# Fitting a minibinder to a bacterial metallo-hydrolase

The surface covered by this binder had two adjoining parts: a patch of strands carrying both hydrophobic and polar side chains, and a short helix running out into a loop. It belonged to a bacterial protein of the MBL-fold metallo-hydrolase superfamily. Every structure and binding effect described here came from building and evaluating computer models, with nothing measured at the bench.

Target sequence: MERLYALNAGFAIAPDRSVYSPGKWNGEQVTLSCNAHLIRRAGKWILWDTGIEDAVEKEPGGRVIAHDIRGLVVRTIRDQLADVGITPADVGTVVLSHAHFDHVGNAGLFRHATWYVQRREHDAMFGPDHEQYGYAPSLYQSLKQSKVELMDGDLDLFGDGSMKVIDTPGHTPGHCSLLVRLAKAGPILLSADVAHYPFNMEHRRVPTMNSNAEESRRSMERVAAIVRGERAQLWLNHDIVQTATLPHAPAHFD

Starting minibinder, 66 residues: MSRYEELLENIRTYLKVLALELSDEELDEAIDQIADNYFKKKGEPGSPEKEEVKEELKEKFRKYVQ

The two are predicted to dock like this:
């Protein structure tokens, strides 16, 4: 793997932090980072998640999208790709952690790409219970036209260990994480929404909106074991303290 | 480049958003956490420069509330 770019995929502003850590911080607003990651591998461009829909950038103060959560976009995904010297058309592959609005929001920009999605996630996105899982189906209708490769659990995407999908259900039915390997930076686990904060990882604390609390705890345990066994960096998608200190595109990791 | 300038380059967008959504006291706490994390990652968690960086960031992003 040649390069990993961190993209600012917007912000999620939630009115009640206690949703993420039941019994604590009731009624306190919280601001969560949102991320997408661009990968350069073997002359190809691959995207991990797509962020909050770029159209929100034009809406002052953002837009309330799901669960009373306000999405805010300061710079579009399209403009950040342009900073790297590419357009959405250059991205041939998208790997999706799960289909909440801050991860799938730009699906329409990448309808031409081959999408990798867990079967359980895809079934939930288009199934009758999508509203209960917090999905906004209008954001990903384009996937009905895209080539979608359905995954069933872990997947070594290219057979060489450079990009491994890790099955981490519980936040949503088919949530997954991504282990990437860089020559200089070493292994990085892009955990997505396995946990929102270090506090949640430390205490195995499960958000009230999660689809399955027991699966969530097992996924947290699995992530911790992989991080320990691989000596990987653990990146938490919604940890704004961690995210703010990372270099962002056009800077990269290699 | 100073430690302040290095950190500011990485975090400007995040602090602008936080400054709009948080009280001054909450923003100061967020800045403390971000700076602590940055110096820890650099292997310098006890650096005396860290407190200077914190105060410079707080001054810069305590916008418009005045």
């Amino acid at each position: 793997m040649e390069r990993l770019y961190a993209l600012n995929a917007g912000f999620a502003i939630a009115p009640d932090r206690s949703v993420y850590s039941p019994g604590k911080w009731n009624g306190e607003q919280v601001t969560l980072s949102c991320n997408a990651h661009l990968i350069r591998r073997a002359g190809k461009w691959i995207l991990w998640d797509t962020g909050i829909e770029d159209a929100v950038e034009k809406e002052p103060g953002g837009r309330v999208i799901a669960h009373d959560i306000r999405g805010l976009v300061v710079r579009t995904i399209r403009d950040q790709l342009a900073d790297v010297g590419i357009t959405p058309a250059d991205v041939g592959t998208v790997v999706l952690s799960h289909a909440h609005f801050d991860h799938v929001g730009n699906a329409g920009l990448f309808r031409h790409a081959t999408w990798y999605v867990q079967r359980r996630e895809h079934d939930a996105m288009f199934g009758p219970d999508h509203e209960q899982y917090g999905y906004a189906p209008s954001l990903y209708q384009s996937l009905k036209q895209s080539k979608v490769e359905l995954m069933d659990g872990d997947l070594d995407l290219f057979g060489d260990g450079s990009m491994k999908v890790i099955d981490t259900p519980g936040h949503t039915p088919g949530h997954c994480s991504l282990l990437v390997r860089l020559a200089k930076a070493g292994p990085i686990l892009l955990s997505a929404d396995v946990a929102h904060y270090p506090f949640n990882m430390e205490h195995r604390r499960v958000p009230t909106m999660n689809s399955n609390a027991e699966e969530s705890r097992r996924s947290m345990e699995r992530v911790a074991a992989i991080v320990r066994g691989e000596r990987a960096q653990l990146w938490l998608n919604h940890d704004i303290v961690q995210t703010a200190t990372l270099p962002h595109a056009p800077a990269h990791f290699d | 480049m100073s430690r302040y300038e290095e950190l500011l380059e990485n975090i400007r967008t995040y602090l602008k958003v936080l400054a709009l959504e948080l009280s001054d006291e909450e923003l100061d706490e967020a800045i403390d956490q971000i700076a602590d994390n940055y110096f820890k990652k650099k292997g310098e968690p006890g650096s005396p420069e860290k407190e200077e960086v914190k105060e410079e960031l707080k001054e810069k992003f305590r916008k418009y509330v005045q």

The binder's first helix reached across the strands and over to the short target helix, I240 to T245. Its second helix lay against target V241, A244 and T245. Each variant was made from the running best and compared with it, beginning with the starting design. All replacements were in the binder.

## Along the target's short helix

The first variant was L18I+N37E. In the first helix, L18 rested against target T31 and I240, while N37 in the second touched target V241 and hydrogen-bonded to T245. Computed binding went down sharply, and the model could not place the binder reliably. A differently branched side chain at 18 or a new charge at 37 could have been responsible.

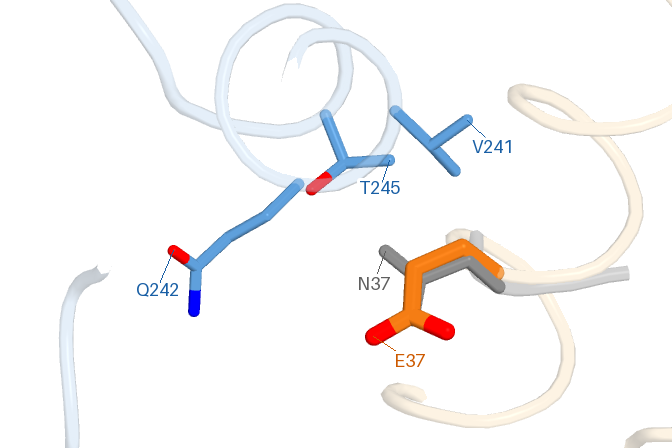
N37E beside target V241, Q242 and T245, with the old side chain in gray, the new one in orange and target residues in blue. Throughout, dashed lines are the polar contacts of just the one model drawn; the text follows the consensus of the predictions, so the two can differ.

N10M changed a first-helix asparagine that only grazed the target stretch from A244 to H248. It was predicted to be strongly deleterious. No dependable complex emerged, but methionine may have been too long for the space, or the polar amide may have mattered despite its light contact.

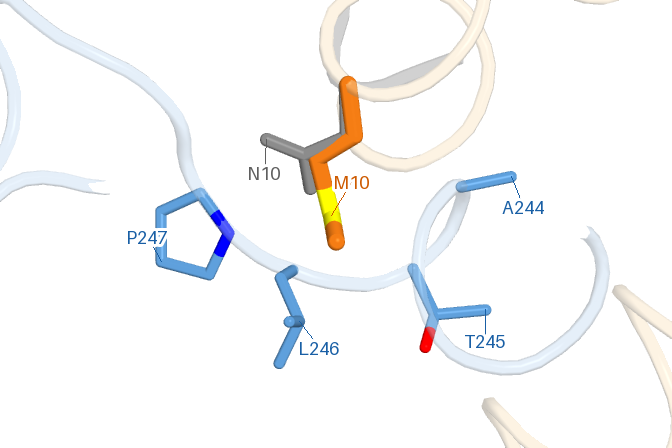
N10M laid onto the earlier design's pose, near target A244, T245, L246 and P247.

N37L replaced the asparagine that lay on target V241 and T245 and hydrogen-bonded to the latter. Computed binding went up substantially, and this variant became the running best. Leucine gave up the hydrogen bond, kept both neighbors and also reached target Q242. A hydrogen bond near the surface must compete with water, so covering the valine and the threonine's methyl group with a nonpolar side chain was probably worth more.

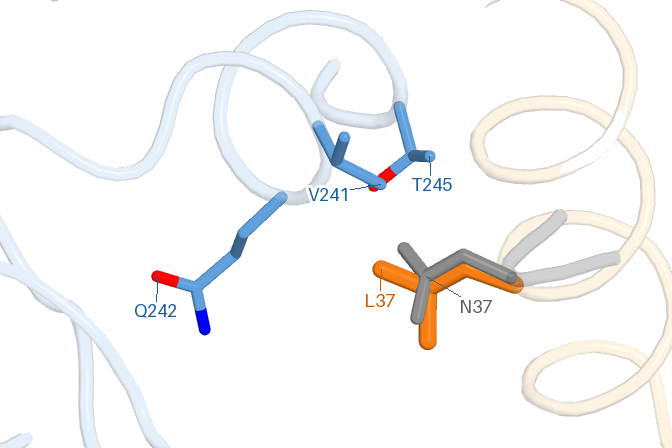
N37L with target V241, Q242 and T245.

Y38F+K41Q altered the second helix where Y38 brushed target T245 and K41 hydrogen-bonded to it. The pair was predicted to be strongly beneficial and joined N37L in the running best. F38 now packed against target T245, and Q41 retained a hydrogen bond to it. Binder N10 also settled against that threonine and hydrogen-bonded to its backbone. Shedding a hydroxyl and a positive charge may have let both helices fit more closely around it, although neither replacement could be credited alone.

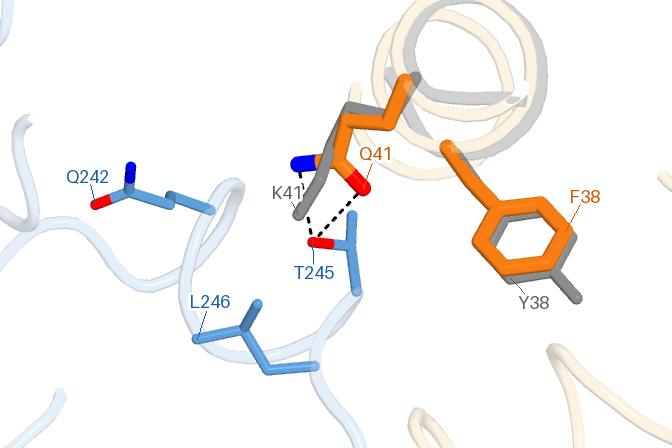
Y38F+K41Q with target Q242, T245 and L246.

## Over the strands

E21N shortened a glutamate that touched target I13, hydrogen-bonded to Q29 and formed a salt bridge with R70. Computed binding went down, so E21 stayed. The asparagine hydrogen-bonded to both target Q29 and R70, but lost the salt bridge and the packing on I13. Glutamate's charge and extra reach appeared to offer something that neutral hydrogen bonds could not replace.

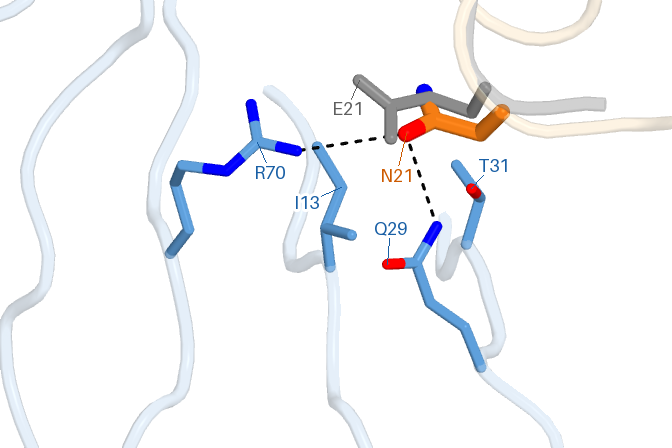
E21N among target I13, Q29, T31 and R70.

L18E put an acid in place of the leucine lying against target T31 and I240. The replacement was predicted to be highly deleterious, and the binder's position became uncertain. A likely reason was the cost of stripping water from a carboxylate beside an isoleucine, which offers a charge nothing in return.

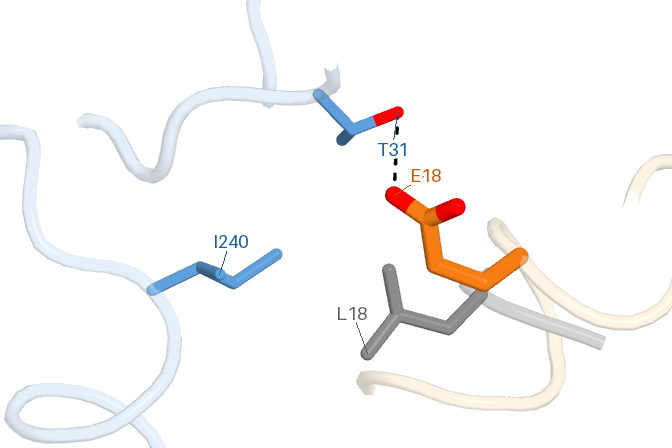
L18E next to target T31 and I240.

T13I+L18I introduced isoleucine at both T13, which touched target V74, and L18, which touched target T31 and I240. Computed binding went down steeply, leaving no trustworthy interface to inspect. Isoleucine branches closer to the backbone than leucine and might have fitted poorly at 18. Both variants containing L18I fared badly, but each carried another replacement, so this remained a suspicion.

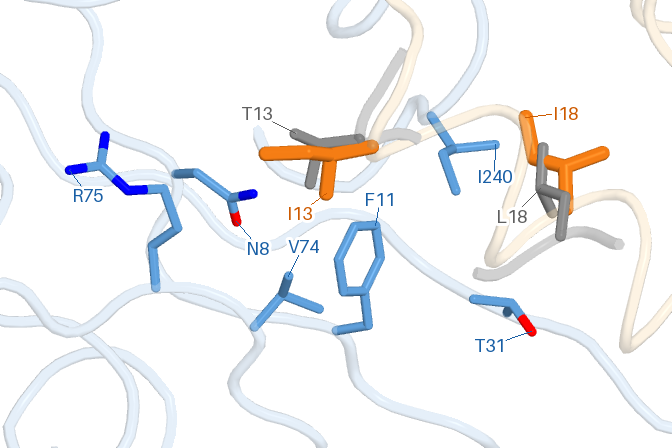
T13I+L18I with target residues including F11, T31, V74 and I240.

## Between the strands and the end of the helix

Y14L+L37P involved both binder helices. Y14 spanned the site, packing against target F11, I240, T243 and A244 and hydrogen-bonding to N8 and H248, while L37 covered target V241, Q242 and T245. The combination was predicted to be severely deleterious, and no clear binding mode was found. Leucine lacks tyrosine's ring and hydroxyl, and proline tends to disrupt a helix, so either replacement could have done the damage.

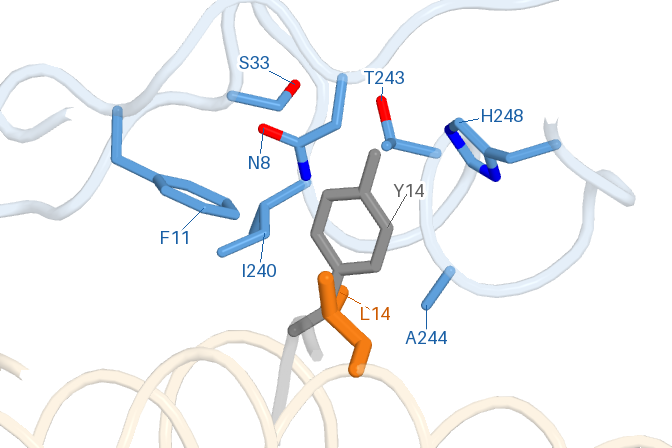
Y14L with target residues including N8, F11, I240 and H248.

In Y14S+L18Y, serine replaced the tyrosine bridging target N8 and H248, and tyrosine replaced the leucine on target T31 and I240. Computed binding went down by a wide margin. The modelled arrangement was too doubtful to give new contacts. Plausibly, serine left a hollow at 14 that a ring one helical turn away could not fill, and that ring may have crowded its own neighbors.

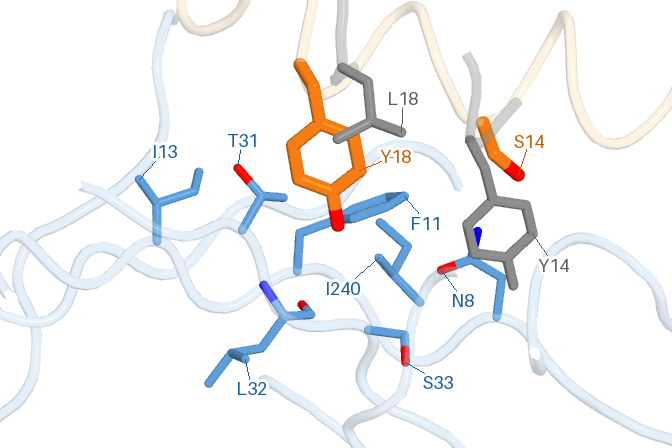
Y14S+L18Y superimposed on the earlier design's pose, near target N8, F11, T31 and I240.

Q41Y exchanged the second-helix glutamine that hydrogen-bonded to target T245. It was predicted to be strongly deleterious, with no reliable placement of the binder. Tyrosine can form hydrogen bonds too, but its hydroxyl sits at the end of a rigid ring. It may have been unable to approach the threonine as the flexible lysine and glutamine had.

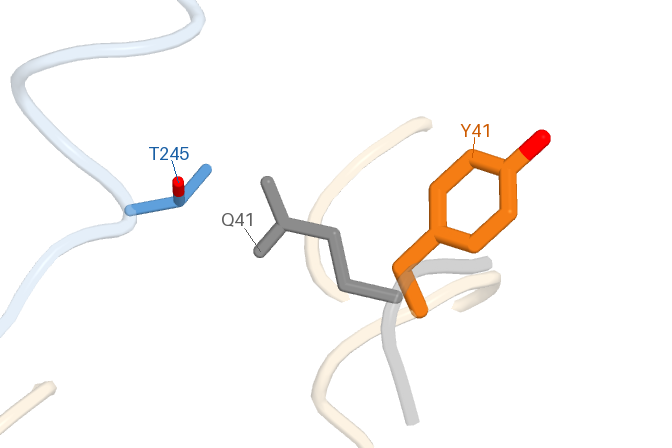
Q41Y laid onto the earlier design's pose beside target T245.

Y14D changed only the tyrosine nestled among target N8, F11, I240, T243, A244 and H248. Computed binding went far down, and the model did not settle on a convincing complex. With no companion replacement, this variant pointed directly to position 14. Aspartate was probably too short to span the site, and its charge ill suited to the hydrophobic side chains there.

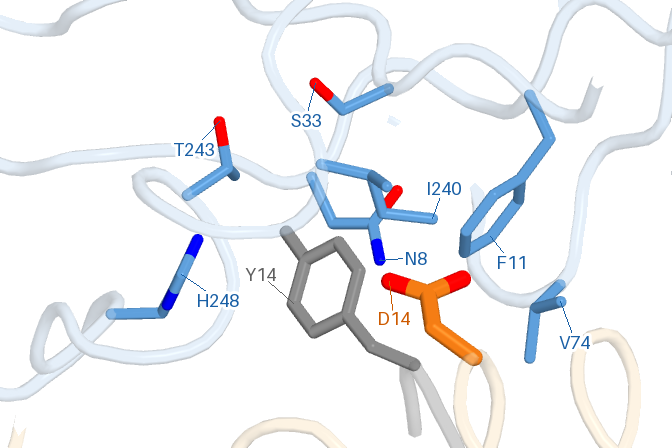
Y14D overlaid on the earlier design's pose, with target N8, F11, I240, T243 and H248.

## Around the target backbone, from helix into loop

N10V replaced an asparagine that by now packed against target T245, L246 and P247 and hydrogen-bonded to the T245 backbone. The variant was predicted to be highly deleterious, and its contacts could not be assigned with confidence. Valine's side chain cannot form that hydrogen bond. Since it is compact, the result suggested that length alone had not been methionine's problem here.

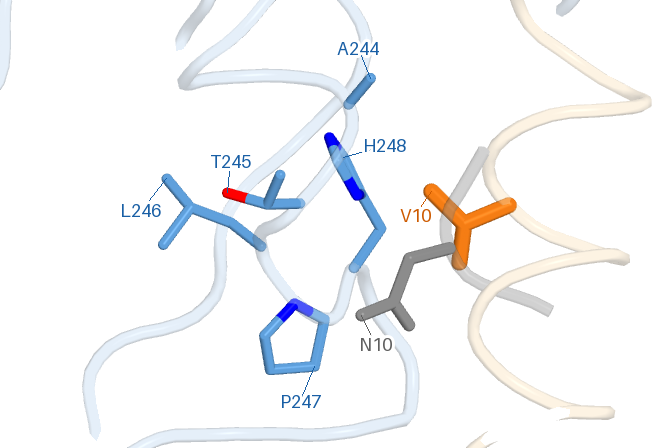
N10V along target A244, T245, L246, P247 and H248.

I11S put a small polar residue in place of a first-helix isoleucine that, in the running best, only skimmed target A244. Computed binding went up, and the replacement was carried forward. S11 packed against the alanine, and the two residues formed a hydrogen bond between their backbones. Because that bond did not involve the serine hydroxyl, the likely benefit was reduced bulk, which would let the main chains approach each other.

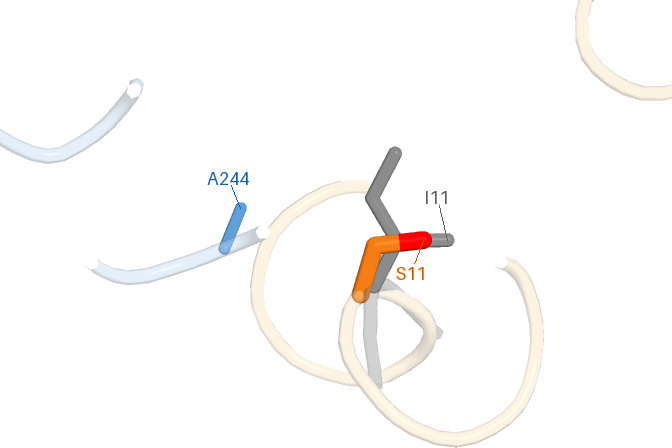
I11S facing target A244.

Y14H+F38I replaced the tyrosine linking target N8 and H248, along with the phenylalanine resting on target T245. It was predicted to be strongly deleterious. H14 still touched target F11, I240, T243 and A244 but no longer engaged N8 or H248, while I38 stayed on T245. Binder N10 lost its hold on target T245 and L246, hydrogen bond included. Elsewhere, binder L7 gained contact with target T245, and S11 gained a hydrogen bond to the A244 backbone. The losses at 14 and 10 seemed the likeliest cause, though the two replacements could not be disentangled.

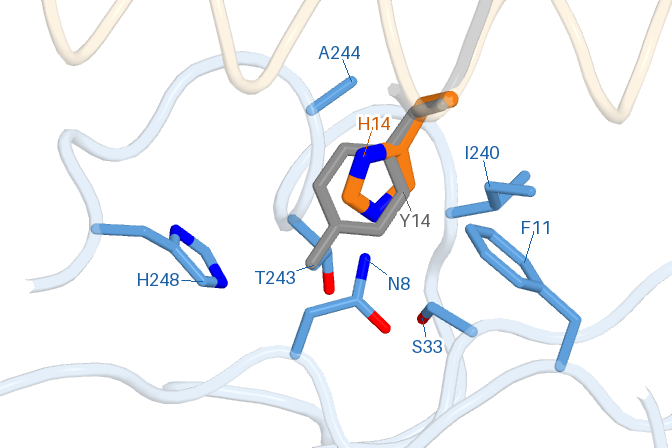
Y14H surrounded by target N8, F11, I240, T243, A244 and H248.

S11N+Q33V changed the serine held against target A244 and the second-helix glutamine touching target V241. Computed binding went down heavily, and no credible bound structure resulted. Asparagine may have restored unwanted bulk at 11, or valine, a relatively poor helix former, may have unsettled the second helix.

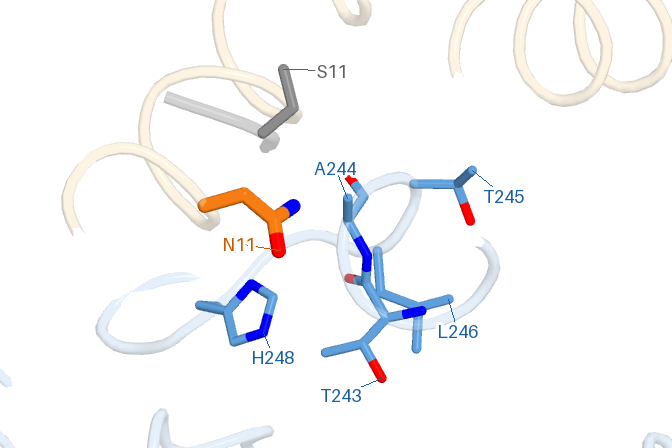
S11N placed on the earlier design's pose, near target T243, A244, T245, L246 and H248.

N10F brought an aromatic ring to the position that hydrogen-bonded to the target T245 backbone and touched L246 and P247. It was predicted to be severely deleterious, and the binding geometry was left unresolved. Flexible, branched and aromatic hydrophobic residues had now all fared badly here, consistent with a need for a small polar partner for the target backbone.

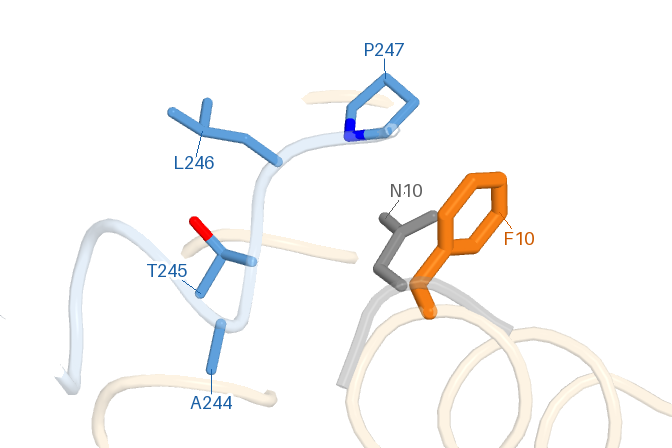
N10F beside target A244, T245, L246 and P247.

## The two flanks of the target helix

L37F enlarged the leucine covering target V241, Q242 and T245. The replacement was predicted to be about neutral, and the running best kept leucine. Phenylalanine touched the same residues. Binder L7 picked up a contact with target T245, while Q41 lost its hydrogen bond there. The position seemed to have room for either hydrophobic side chain, with the surrounding gain and loss perhaps cancelling.

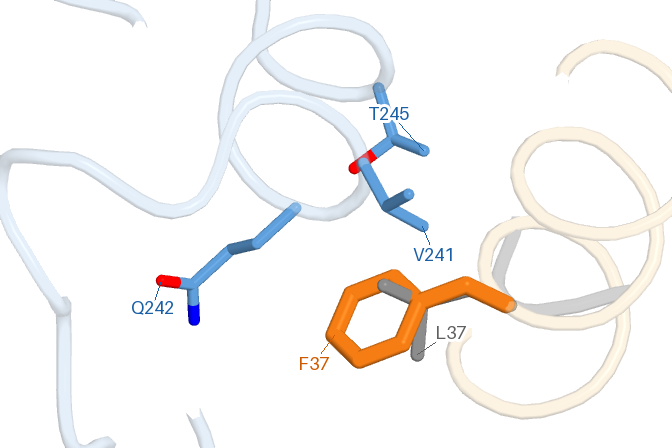
L37F against target V241, Q242 and T245.

Y14R+F38A exchanged the tyrosine seated between target F11, I240 and H248 for arginine, and the phenylalanine on target T245 for alanine. Computed binding went down drastically, with no well-defined complex to examine. Arginine may have forced a charge into a partly hydrophobic site, and alanine probably left the threonine less covered, but their shares of the loss were unknown.

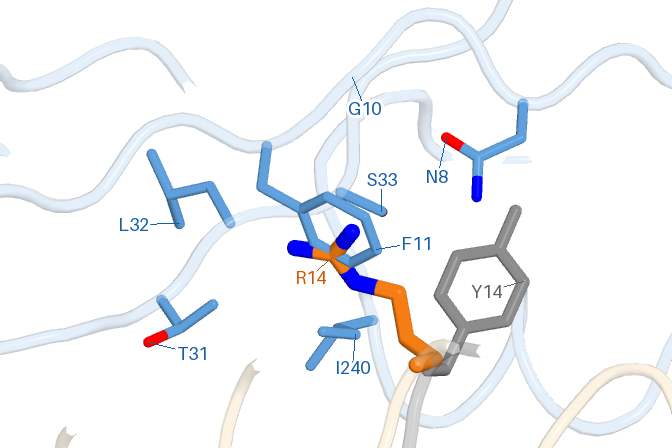
Y14R laid onto the earlier design's pose, near target N8, F11, T31, S33 and I240.

## The whole interface

The best design overall carried I11S+N37L+Y38F+K41Q. Its interface was modelled with confidence, and its predicted binding was far better than that of the starting design.

Final sequence: MSRYEELLENSRTYLKVLALELSDEELDEAIDQIADLFFKQKGEPGSPEKEEVKEELKEKFRKYVQ

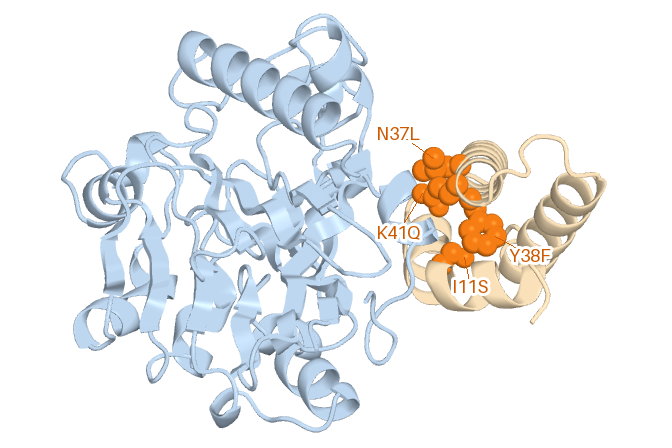
The final complex, with the target in pale blue, the binder in pale orange and the side chains that differ from the start as orange spheres.

On the binder's first helix, the predictions favored tyrosine at 14, with its ring against target F11 and I240 and hydrogen bonds to N8 and H248. They favored asparagine at 10 and a small residue, serine, at 11, both close to the target backbone at A244 and T245. Toward the strands, they preferred leucine at 18 and glutamate at 21, the latter paired with target R70. Binder T13 and V17 covered target F11, V74 and L72, although neither was varied alone.

On the second helix, the predictions favored a hydrophobic cover for target V241 and T245: leucine or phenylalanine at 37, together with the pairing of phenylalanine at 38 and glutamine at 41. Binder Q33 and I34 completed the packing on target V241.

The clearest things to avoid were hydrophobic residues at 10, an acid at 14 or 18, a shorter neutral residue at 21 and tyrosine at 41. Every variant that gave up Y14 also had much poorer computed binding. Overall, the models favored nonpolar packing over the target's short helix, with polar side chains kept where they had a specific partner within reach.